Engineer: A phenylalanine on one of the target's strands stands out at this site. The target is a type IV restriction endonuclease Mrr domain-containing protein from Acidobacteriota, and the binder is a 67-residue minibinder.

Target sequence: MKSTRVPNEMESRAAEALDALLHSVSSIKTRDIKFQPAHRKTDILADINVFGKNHKLVCSVADGQPDGVKKALDKLRTSADSKKGDATPVLITSHLSAQDRAMCEERRVGFLDLEGNARLVVDEIFIGKRSVGSAAPAHHRSATSLPA

Starting binder: SEEKKKIRKIFRELIKLVSNQDDPLDEETYEKLKKYKEEYKDYIIINFDELDREKGGYIVIIIPIEQ

Predicted complex (target, then binder):
Amino acid sequence: MKSTRVPNEMESRAAEALDALLHSVSSIKTRDIKFQPAHRKTDILADINVFGKNHKLVCSVADGQPDGVKKALDKLRTSADSKKGDATPVLITSHLSAQDRAMCEERRVGFLDLEGNARLVVDEIFIGKRSVGSAAPAHHRSATSLPA
Amino acid sequence: SEEKKKIRKIFRELIKLVSNQDDPLDEETYEKLKKYKEEYKDYIIINFDELDREKGGYIVIIIPIEQ
């Protein structure tokens, strides 16, 4: 990465989730995902190719604090990077309530949470995903001993 | 153009259909997506996967066809 700052844990998880979502869409090629310098209002920039056209996802990562989503959305609204014509603003956080999703839709901001829920419109491609609940099938702590 | 207007209208209608499903897509919505996939096949590619509807998983990808 060309950025010298160390991402916090939430930013690292956000970048991993974004990368996984983008790789699940065969029409999208991920060219780069990088952490923005600390002086920028937004946290993550993804350079992608959609049907042969270059596009940018400008992402703000919200923490779990009560106003975290609103603060992240304000950062996206005021960011110069998110106002470019080939840029799509995206909110990333651990959990999105229905109210949070509605705010993103009203502001034309894509969203992604760490539970696998997502909604993006990129150059008129719509991606909508809802997770298979939070339950992992059987939280087997260990596969080393199935008791007889 | 008129063709682009038609495509945008179809795209918005499909997004609205999916966005009204905050929970797992119900059977009626899945049947509509299958119908629209065939009906609009000259204008839009609709790819969707039924991950596990009992647990609320799905993925829907809607891609306009460029002329």

How do they meet?

Analyst: Every structure and outcome here is a computed prediction, with no assay behind it. That residue is target Phe126, covered by binder Phe11, Ile15, Val18 and Ile62. The binder's second strand pairs with target Phe126, Gly128 and Arg130 through backbone hydrogen bonds, and binder Arg8 forms a salt bridge with target Glu124. Each candidate is compared with the parent, the best design so far.

Engineer: Take tyrosine in place of Phe11, lysine in place of Gly57 and isoleucine in place of Val60. Phe11 rests on target Val121, Glu124 and Phe126, Gly57 grazes target residues 130 to 132, and Val60 pairs with target Gly128.

Analyst: The set is predicted to be neutral, so the parent stays. The pose shifts: Tyr11 hydrogen-bonds to the target's Glu124 backbone but leaves Val121 and Phe126, and Lys57 meets target Ser131. Ile60 keeps its pairing, while binder Ser19 loses target Arg119. Gains and losses may cancel.

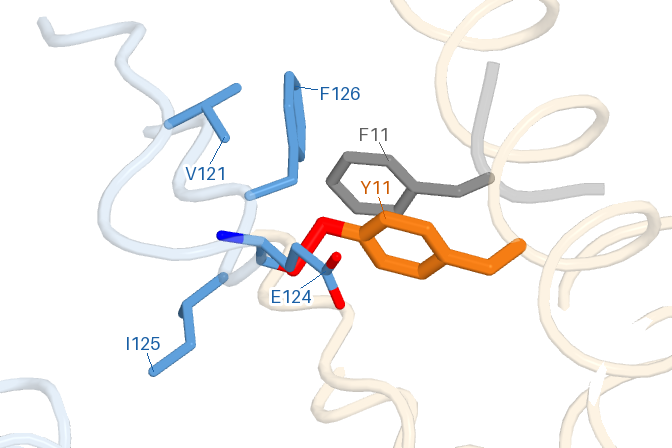
Tyrosine in place of Phe11 near target Val121, Glu124 and Phe126, with the old side chain gray, the new orange and target residues blue. These views use one predicted model apiece and draw its polar contacts as dashes; the text counts only contacts that most of the models share.

Engineer: What about methionine in place of Ile61, which lies against target Val25?

Analyst: That is predicted to impair binding, and no reliable pose emerges. Isoleucine branches near the backbone and favors strands, so methionine may support the pairing less well.

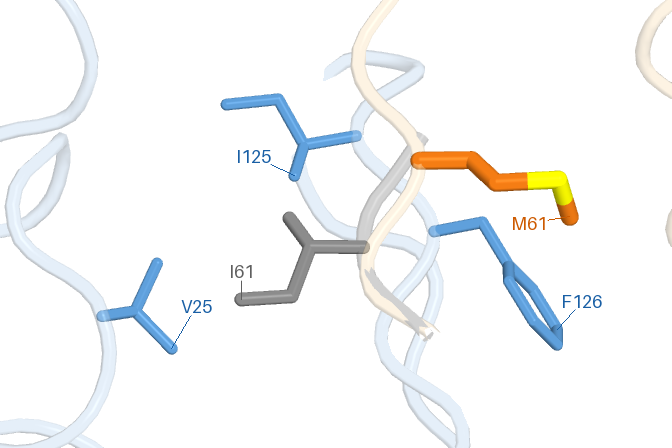
Methionine in place of Ile61, overlaid on the parent's pose near target Val25, Ile125 and Phe126.

Engineer: Suppose we have asparagine in place of Tyr58 and valine in place of Ile62. The old residues pair with and lean on target Arg130 and Phe126, respectively.

Analyst: Together they are predicted to be deleterious, leaving the pose uncertain. Both shrink side chains along the paired strand, but neither can be blamed alone.

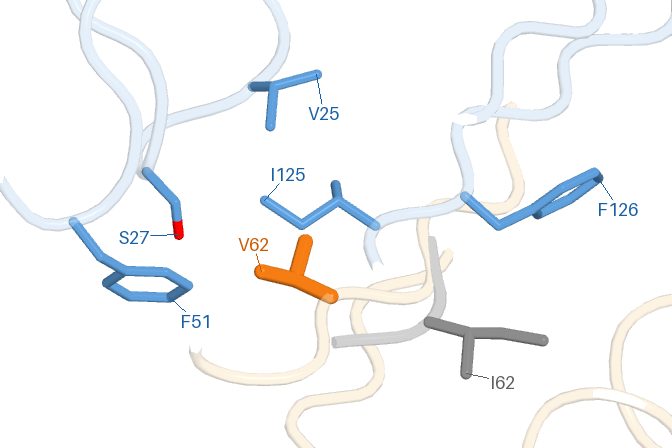
Valine in place of Ile62, with target Val25, Phe51, Ile125 and Phe126.

Engineer: And tyrosine in place of Gly56, glutamine in place of Tyr58 and methionine in place of Val60? Gly56 brushes target Arg130 and Val132, while the others pair with the target's strand.

Analyst: This candidate is also predicted to impair binding, with no dependable pose. Losing the ring at 58 is a possible cause, though the other changes could matter as much.

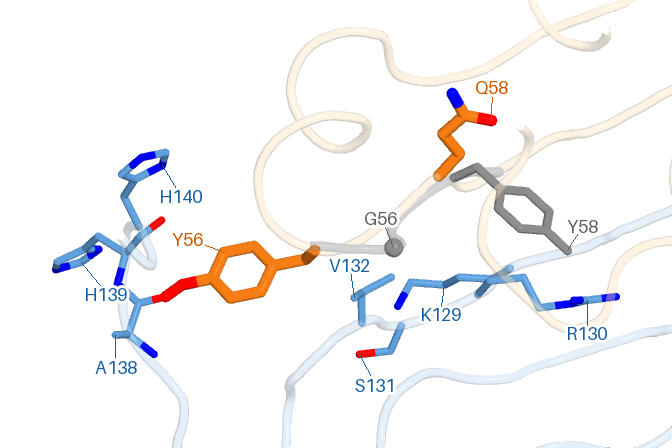
Glutamine in place of Tyr58 and tyrosine in place of Gly56, near target Lys129, Arg130, Ser131 and Val132.

Engineer: Binder Glu66 only skims target Lys53. How does glutamine in place of Glu66 fare?

Analyst: It is predicted to improve binding and joins the parent. Gln66 settles against target Phe51. An uncharged amide probably sits more easily beside that ring than a carboxylate does.

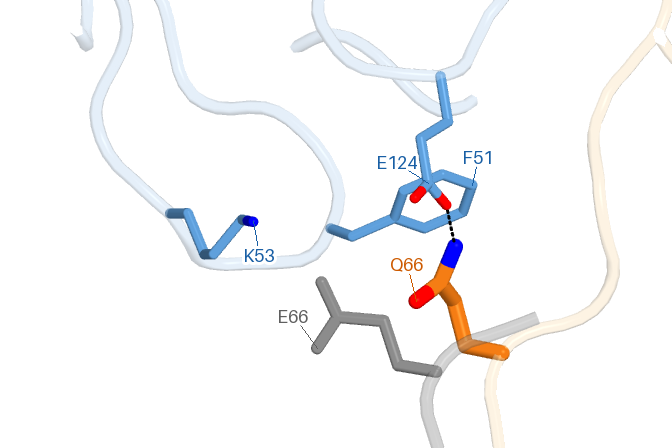
Glutamine in place of Glu66, with target Phe51, Lys53 and Glu124.

Engineer: Consider phenylalanine in place of Glu54, which has no lasting target contact, plus asparagine in place of Pro64, which touches target Glu124.

Analyst: The pair is predicted to be deleterious, and the binder finds no convincing pose. Proline's rigidity may help shape the strand's end, but the two effects cannot be separated.

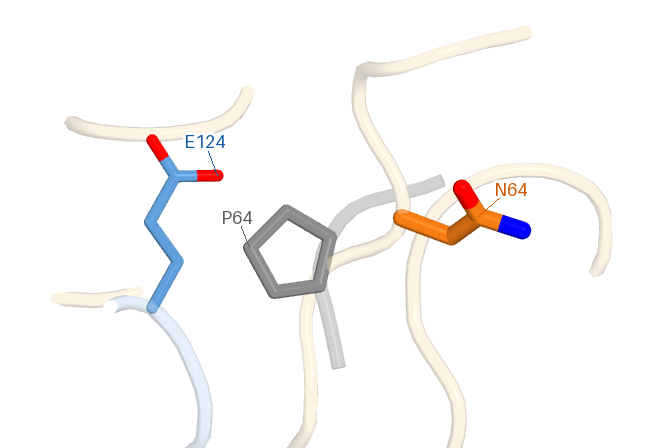
Asparagine in place of Pro64, overlaid on the parent's pose beside target Glu124.

Engineer: Binder Arg53 has no steady partner on the target either. What does lysine in place of Arg53 do?

Analyst: Predicted binding is essentially unchanged, and the parent keeps arginine. The pose shifts, but lysine preserves the charge and likewise stays clear of the interface.

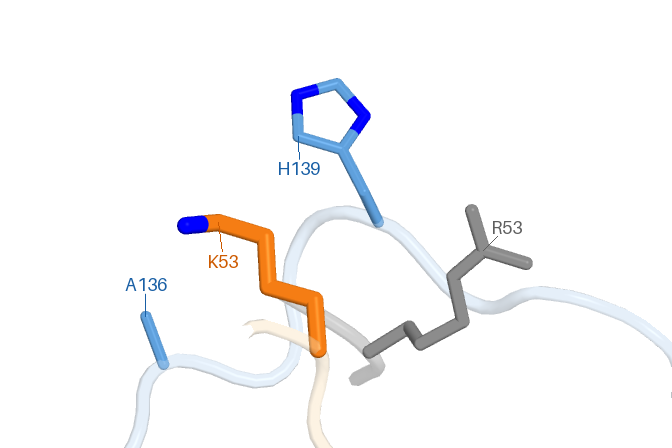
Lysine in place of Arg53, with target Ala136 and His139.

Engineer: How about lysine in place of Ile61, the neighbor of target Val25?

Analyst: The change is predicted to impair binding. In a shifted pose, Lys61 hydrogen-bonds to the backbone of target Ser24. That apparently cannot make up for losing a branched, strand-favoring side chain.

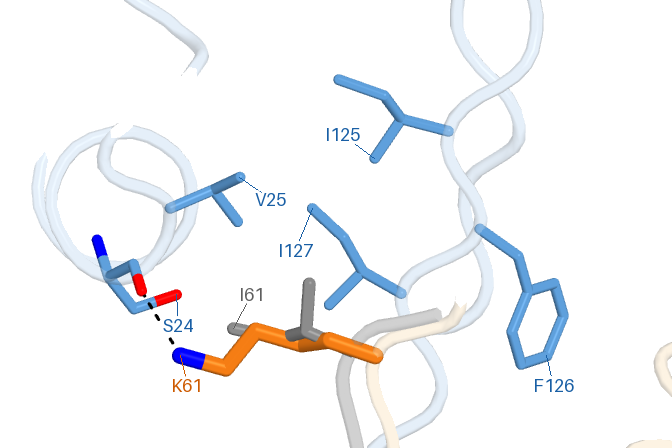
Lysine in place of Ile61, with target Ser24, Val25, Ile125, Phe126 and Ile127.

Engineer: Binder Ile59 lies along target Lys129. What happens with glutamate in place of Ile59?

Analyst: It is predicted to improve binding greatly and is carried forward. Glu59 still lies along that lysine and adds a salt bridge to it. The likely advantage is answering a positive charge that isoleucine leaves unmatched.

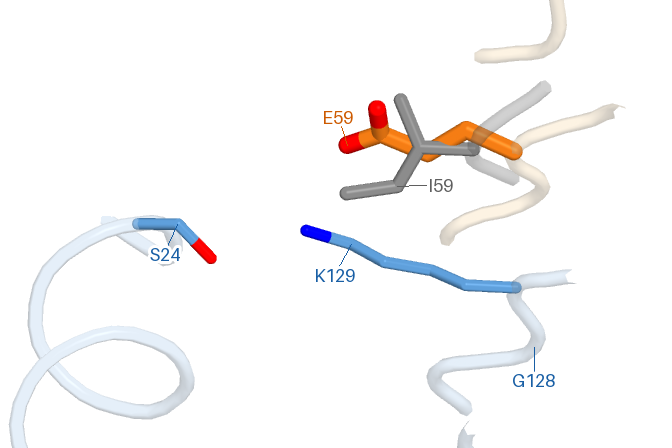
Glutamate in place of Ile59, with target Ser24, Gly128 and Lys129.

Engineer: Now take threonine in place of Ile15, aspartate in place of Ser19 and tryptophan in place of Tyr58. Ile15 touches target Phe126, Ser19 hydrogen-bonds to target Arg119, and Tyr58 leans on target Arg130.

Analyst: The combination is predicted to be beneficial and becomes the parent. Thr15 stays on Phe126, Asp19 forms a salt bridge with Arg119 despite the target's like-charged Glu105 nearby, and Trp58 covers target Gly128 as well as Arg130. Binder Asp22 gains a salt bridge to Arg130, while binder Lys55 slips off target Val132. Charge matching and the broader ring may both contribute.

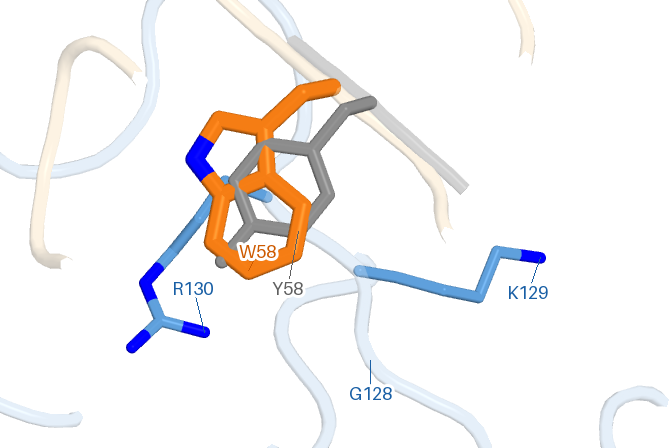
Tryptophan in place of Tyr58, with target Gly128, Lys129 and Arg130.

Engineer: In this parent, Ile61 only grazes target Val25, Ile125 and Phe126. What does methionine in place of Ile61 do here?

Analyst: Again it is predicted to be deleterious. Met61 reaches target Val25 and Ile127, and binder Asp19 nestles against target Arg119, so the contacts do not explain the result. Isoleucine may matter mainly for the binder's own structure.

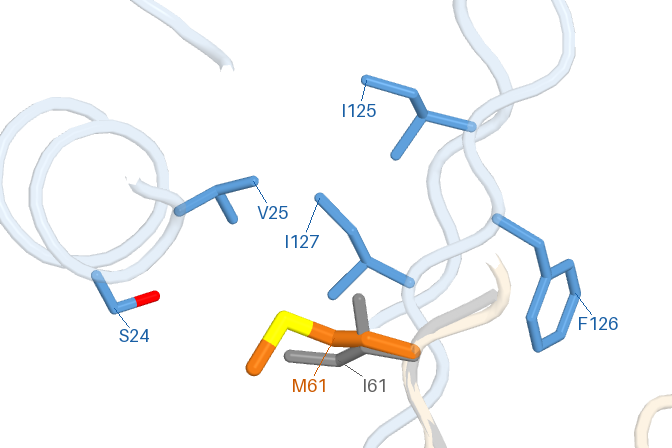
Methionine in place of Ile61, with target Val25, Ile125, Phe126 and Ile127.

Engineer: Then consider isoleucine in place of Thr15, serine in place of Gln21 and tyrosine in place of Trp58. Thr15 touches target Phe126, Gln21 brushes target Arg130, and Trp58 covers target Gly128 and Arg130.

Analyst: These are predicted to impair binding. Ile15 keeps Phe126, but Ser21 has no steady contact and Tyr58 misses Gly128. The pose shifts, and binder Asp22 loses its salt bridges to target Arg101 and Arg130. Those losses may be responsible, though no single change is isolated.

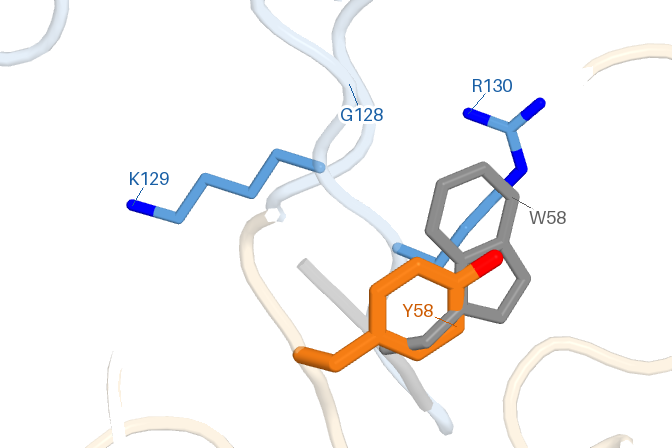
Tyrosine in place of Trp58, with target Gly128, Lys129 and Arg130.

Engineer: What about glutamate in place of Asp22, which bridges target Arg101 and Arg130, with arginine in place of Lys55, which skims target Val132?

Analyst: This pair is predicted to improve binding, and both are kept. Glu22 retains the salt bridges, touches target Ala98, Ser134 and Ala135, and hydrogen-bonds to Ser134. Arg55 still only skims Val132. Binder Arg8, Asp23 and Trp58 also settle against target Glu124, Val132 and Lys129, respectively. Glutamate's longer reach is a plausible reason, though it is not examined alone.

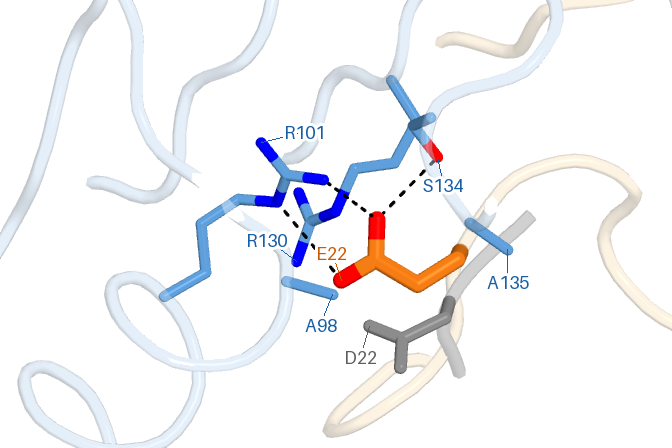
Glutamate in place of Asp22, with target Ala98, Arg101, Arg130, Ser134 and Ala135.

Engineer: Binder Trp58 now spans target Gly128, Lys129 and Arg130. How does phenylalanine in place of Trp58 compare?

Analyst: It is predicted to be deleterious. Phe58 holds on to Arg130 alone. Binder Glu22 also loses packing against target Ala98 and Ser134, and binder Pro64 against target Phe51. Tryptophan's larger surface seems to help seat the wider interface.

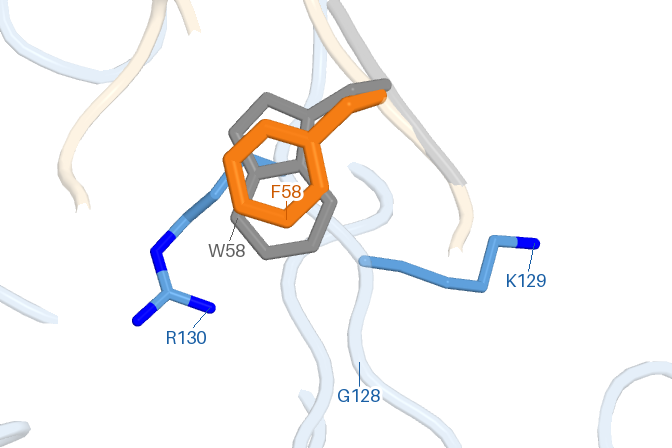
Phenylalanine in place of Trp58, with target Gly128, Lys129 and Arg130.

Engineer: And isoleucine in place of Thr15 on its own, where threonine touches target Phe126?

Analyst: That is predicted to be neutral, so threonine stays. Ile15 touches target Val121 as well as Phe126, to no clear benefit. Either branched side chain seems adequate, which suggests that the other changes drive the earlier outcomes involving this position.

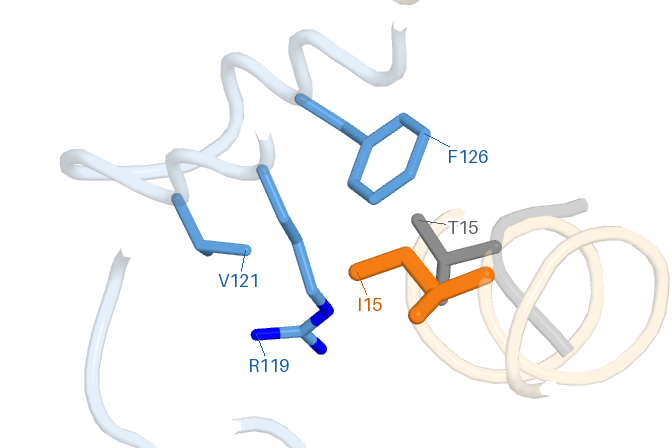
Isoleucine in place of Thr15, with target Arg119, Val121 and Phe126.

Engineer: Binder Pro64 sits against target Phe51 and Glu124. What follows from isoleucine in place of Pro64?

Analyst: It is predicted to impair binding severely. The binder takes a different pose, with Ile64 pairing with and resting on target Phe126, the parent's partner for Ile62. Proline has no backbone NH to donate, so it may keep the strands from pairing in another register.

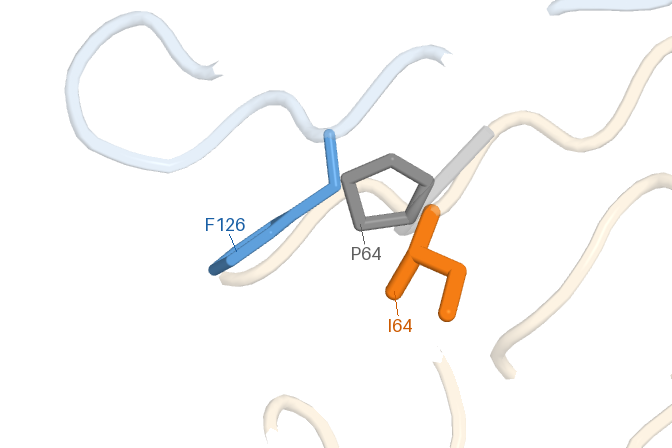
Isoleucine in place of Pro64, with the parent overlaid on the new pose beside target Phe126.

Engineer: Take glutamine in place of Glu22, which bridges target Arg101 and Arg130 and touches target Ala98, Ser134 and Ala135.

Analyst: The prediction is that it impairs binding. Gln22 makes no lasting contact, and binder Asp23 loses target Val132 and Ser134. Glutamine is about the same size as glutamate, so the negative charge probably anchors this loop.

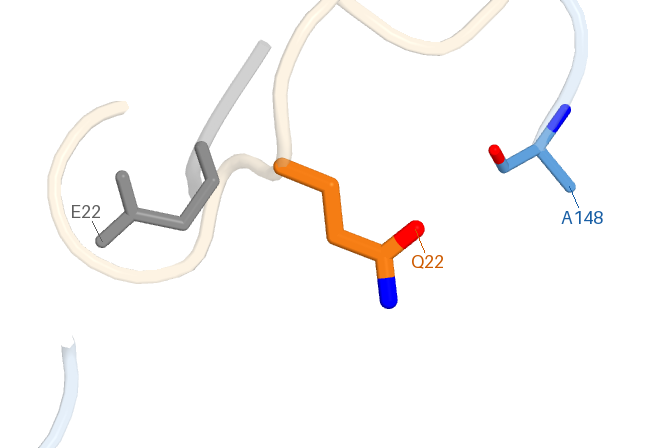
Glutamine in place of Glu22, with the parent overlaid on the new pose and target Ala148 shown.

Engineer: Binder Lys4 sits near the like-charged target Lys53. What about arginine in place of Lys4?

Analyst: It is predicted to leave binding about the same, so lysine stays. Arg4 gains salt bridges to target Asp123 and Glu124 but remains near Lys53, and binder Ile63 loses target Ile125. These effects may offset each other.

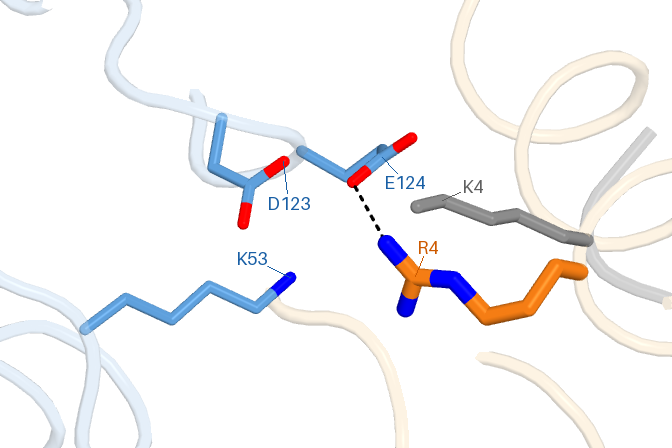
Arginine in place of Lys4, with target Lys53, Asp123 and Glu124.

Engineer: Which design is best overall?

Analyst: The one carrying Thr15, Asp19, Glu22, Arg55, Trp58, Glu59 and Gln66. It is predicted to bind far better than the start, and its modelled interface is confident.

Final binder: SEEKKKIRKIFRELTKLVDNQEDPLDEETYEKLKKYKEEYKDYIIINFDELDRERGGWEVIIIPIQQ

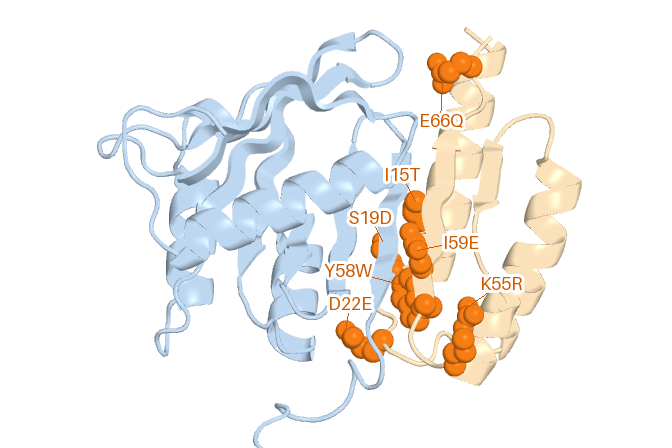
The final complex, with the target pale blue, the binder pale orange and side chains that differ from the start as orange spheres.

Engineer: So what does this target want from a binder?

Analyst: The predictions favor a strand paired with target Phe126, Gly128 and Arg130, with binder Phe11, Val18, Ile62 and either threonine or isoleucine at 15 covering Phe126. They favor tryptophan at 58 across target residues 128 to 130, and uncharged glutamine at 66 beside target Phe51.

They also favor acids facing the target's basic residues: Glu22 for Arg101 and Arg130, Glu59 for Lys129 and, less certainly, Asp19 for Arg119. The Glu59 salt bridge is absent from the final model, although the side chain still lies along the lysine.

They argue against neutralizing Glu22, shrinking Trp58, replacing Pro64, or putting a long, unbranched side chain at 61. Extra contacts alone, as with Met61 or Arg4, need not improve predicted binding.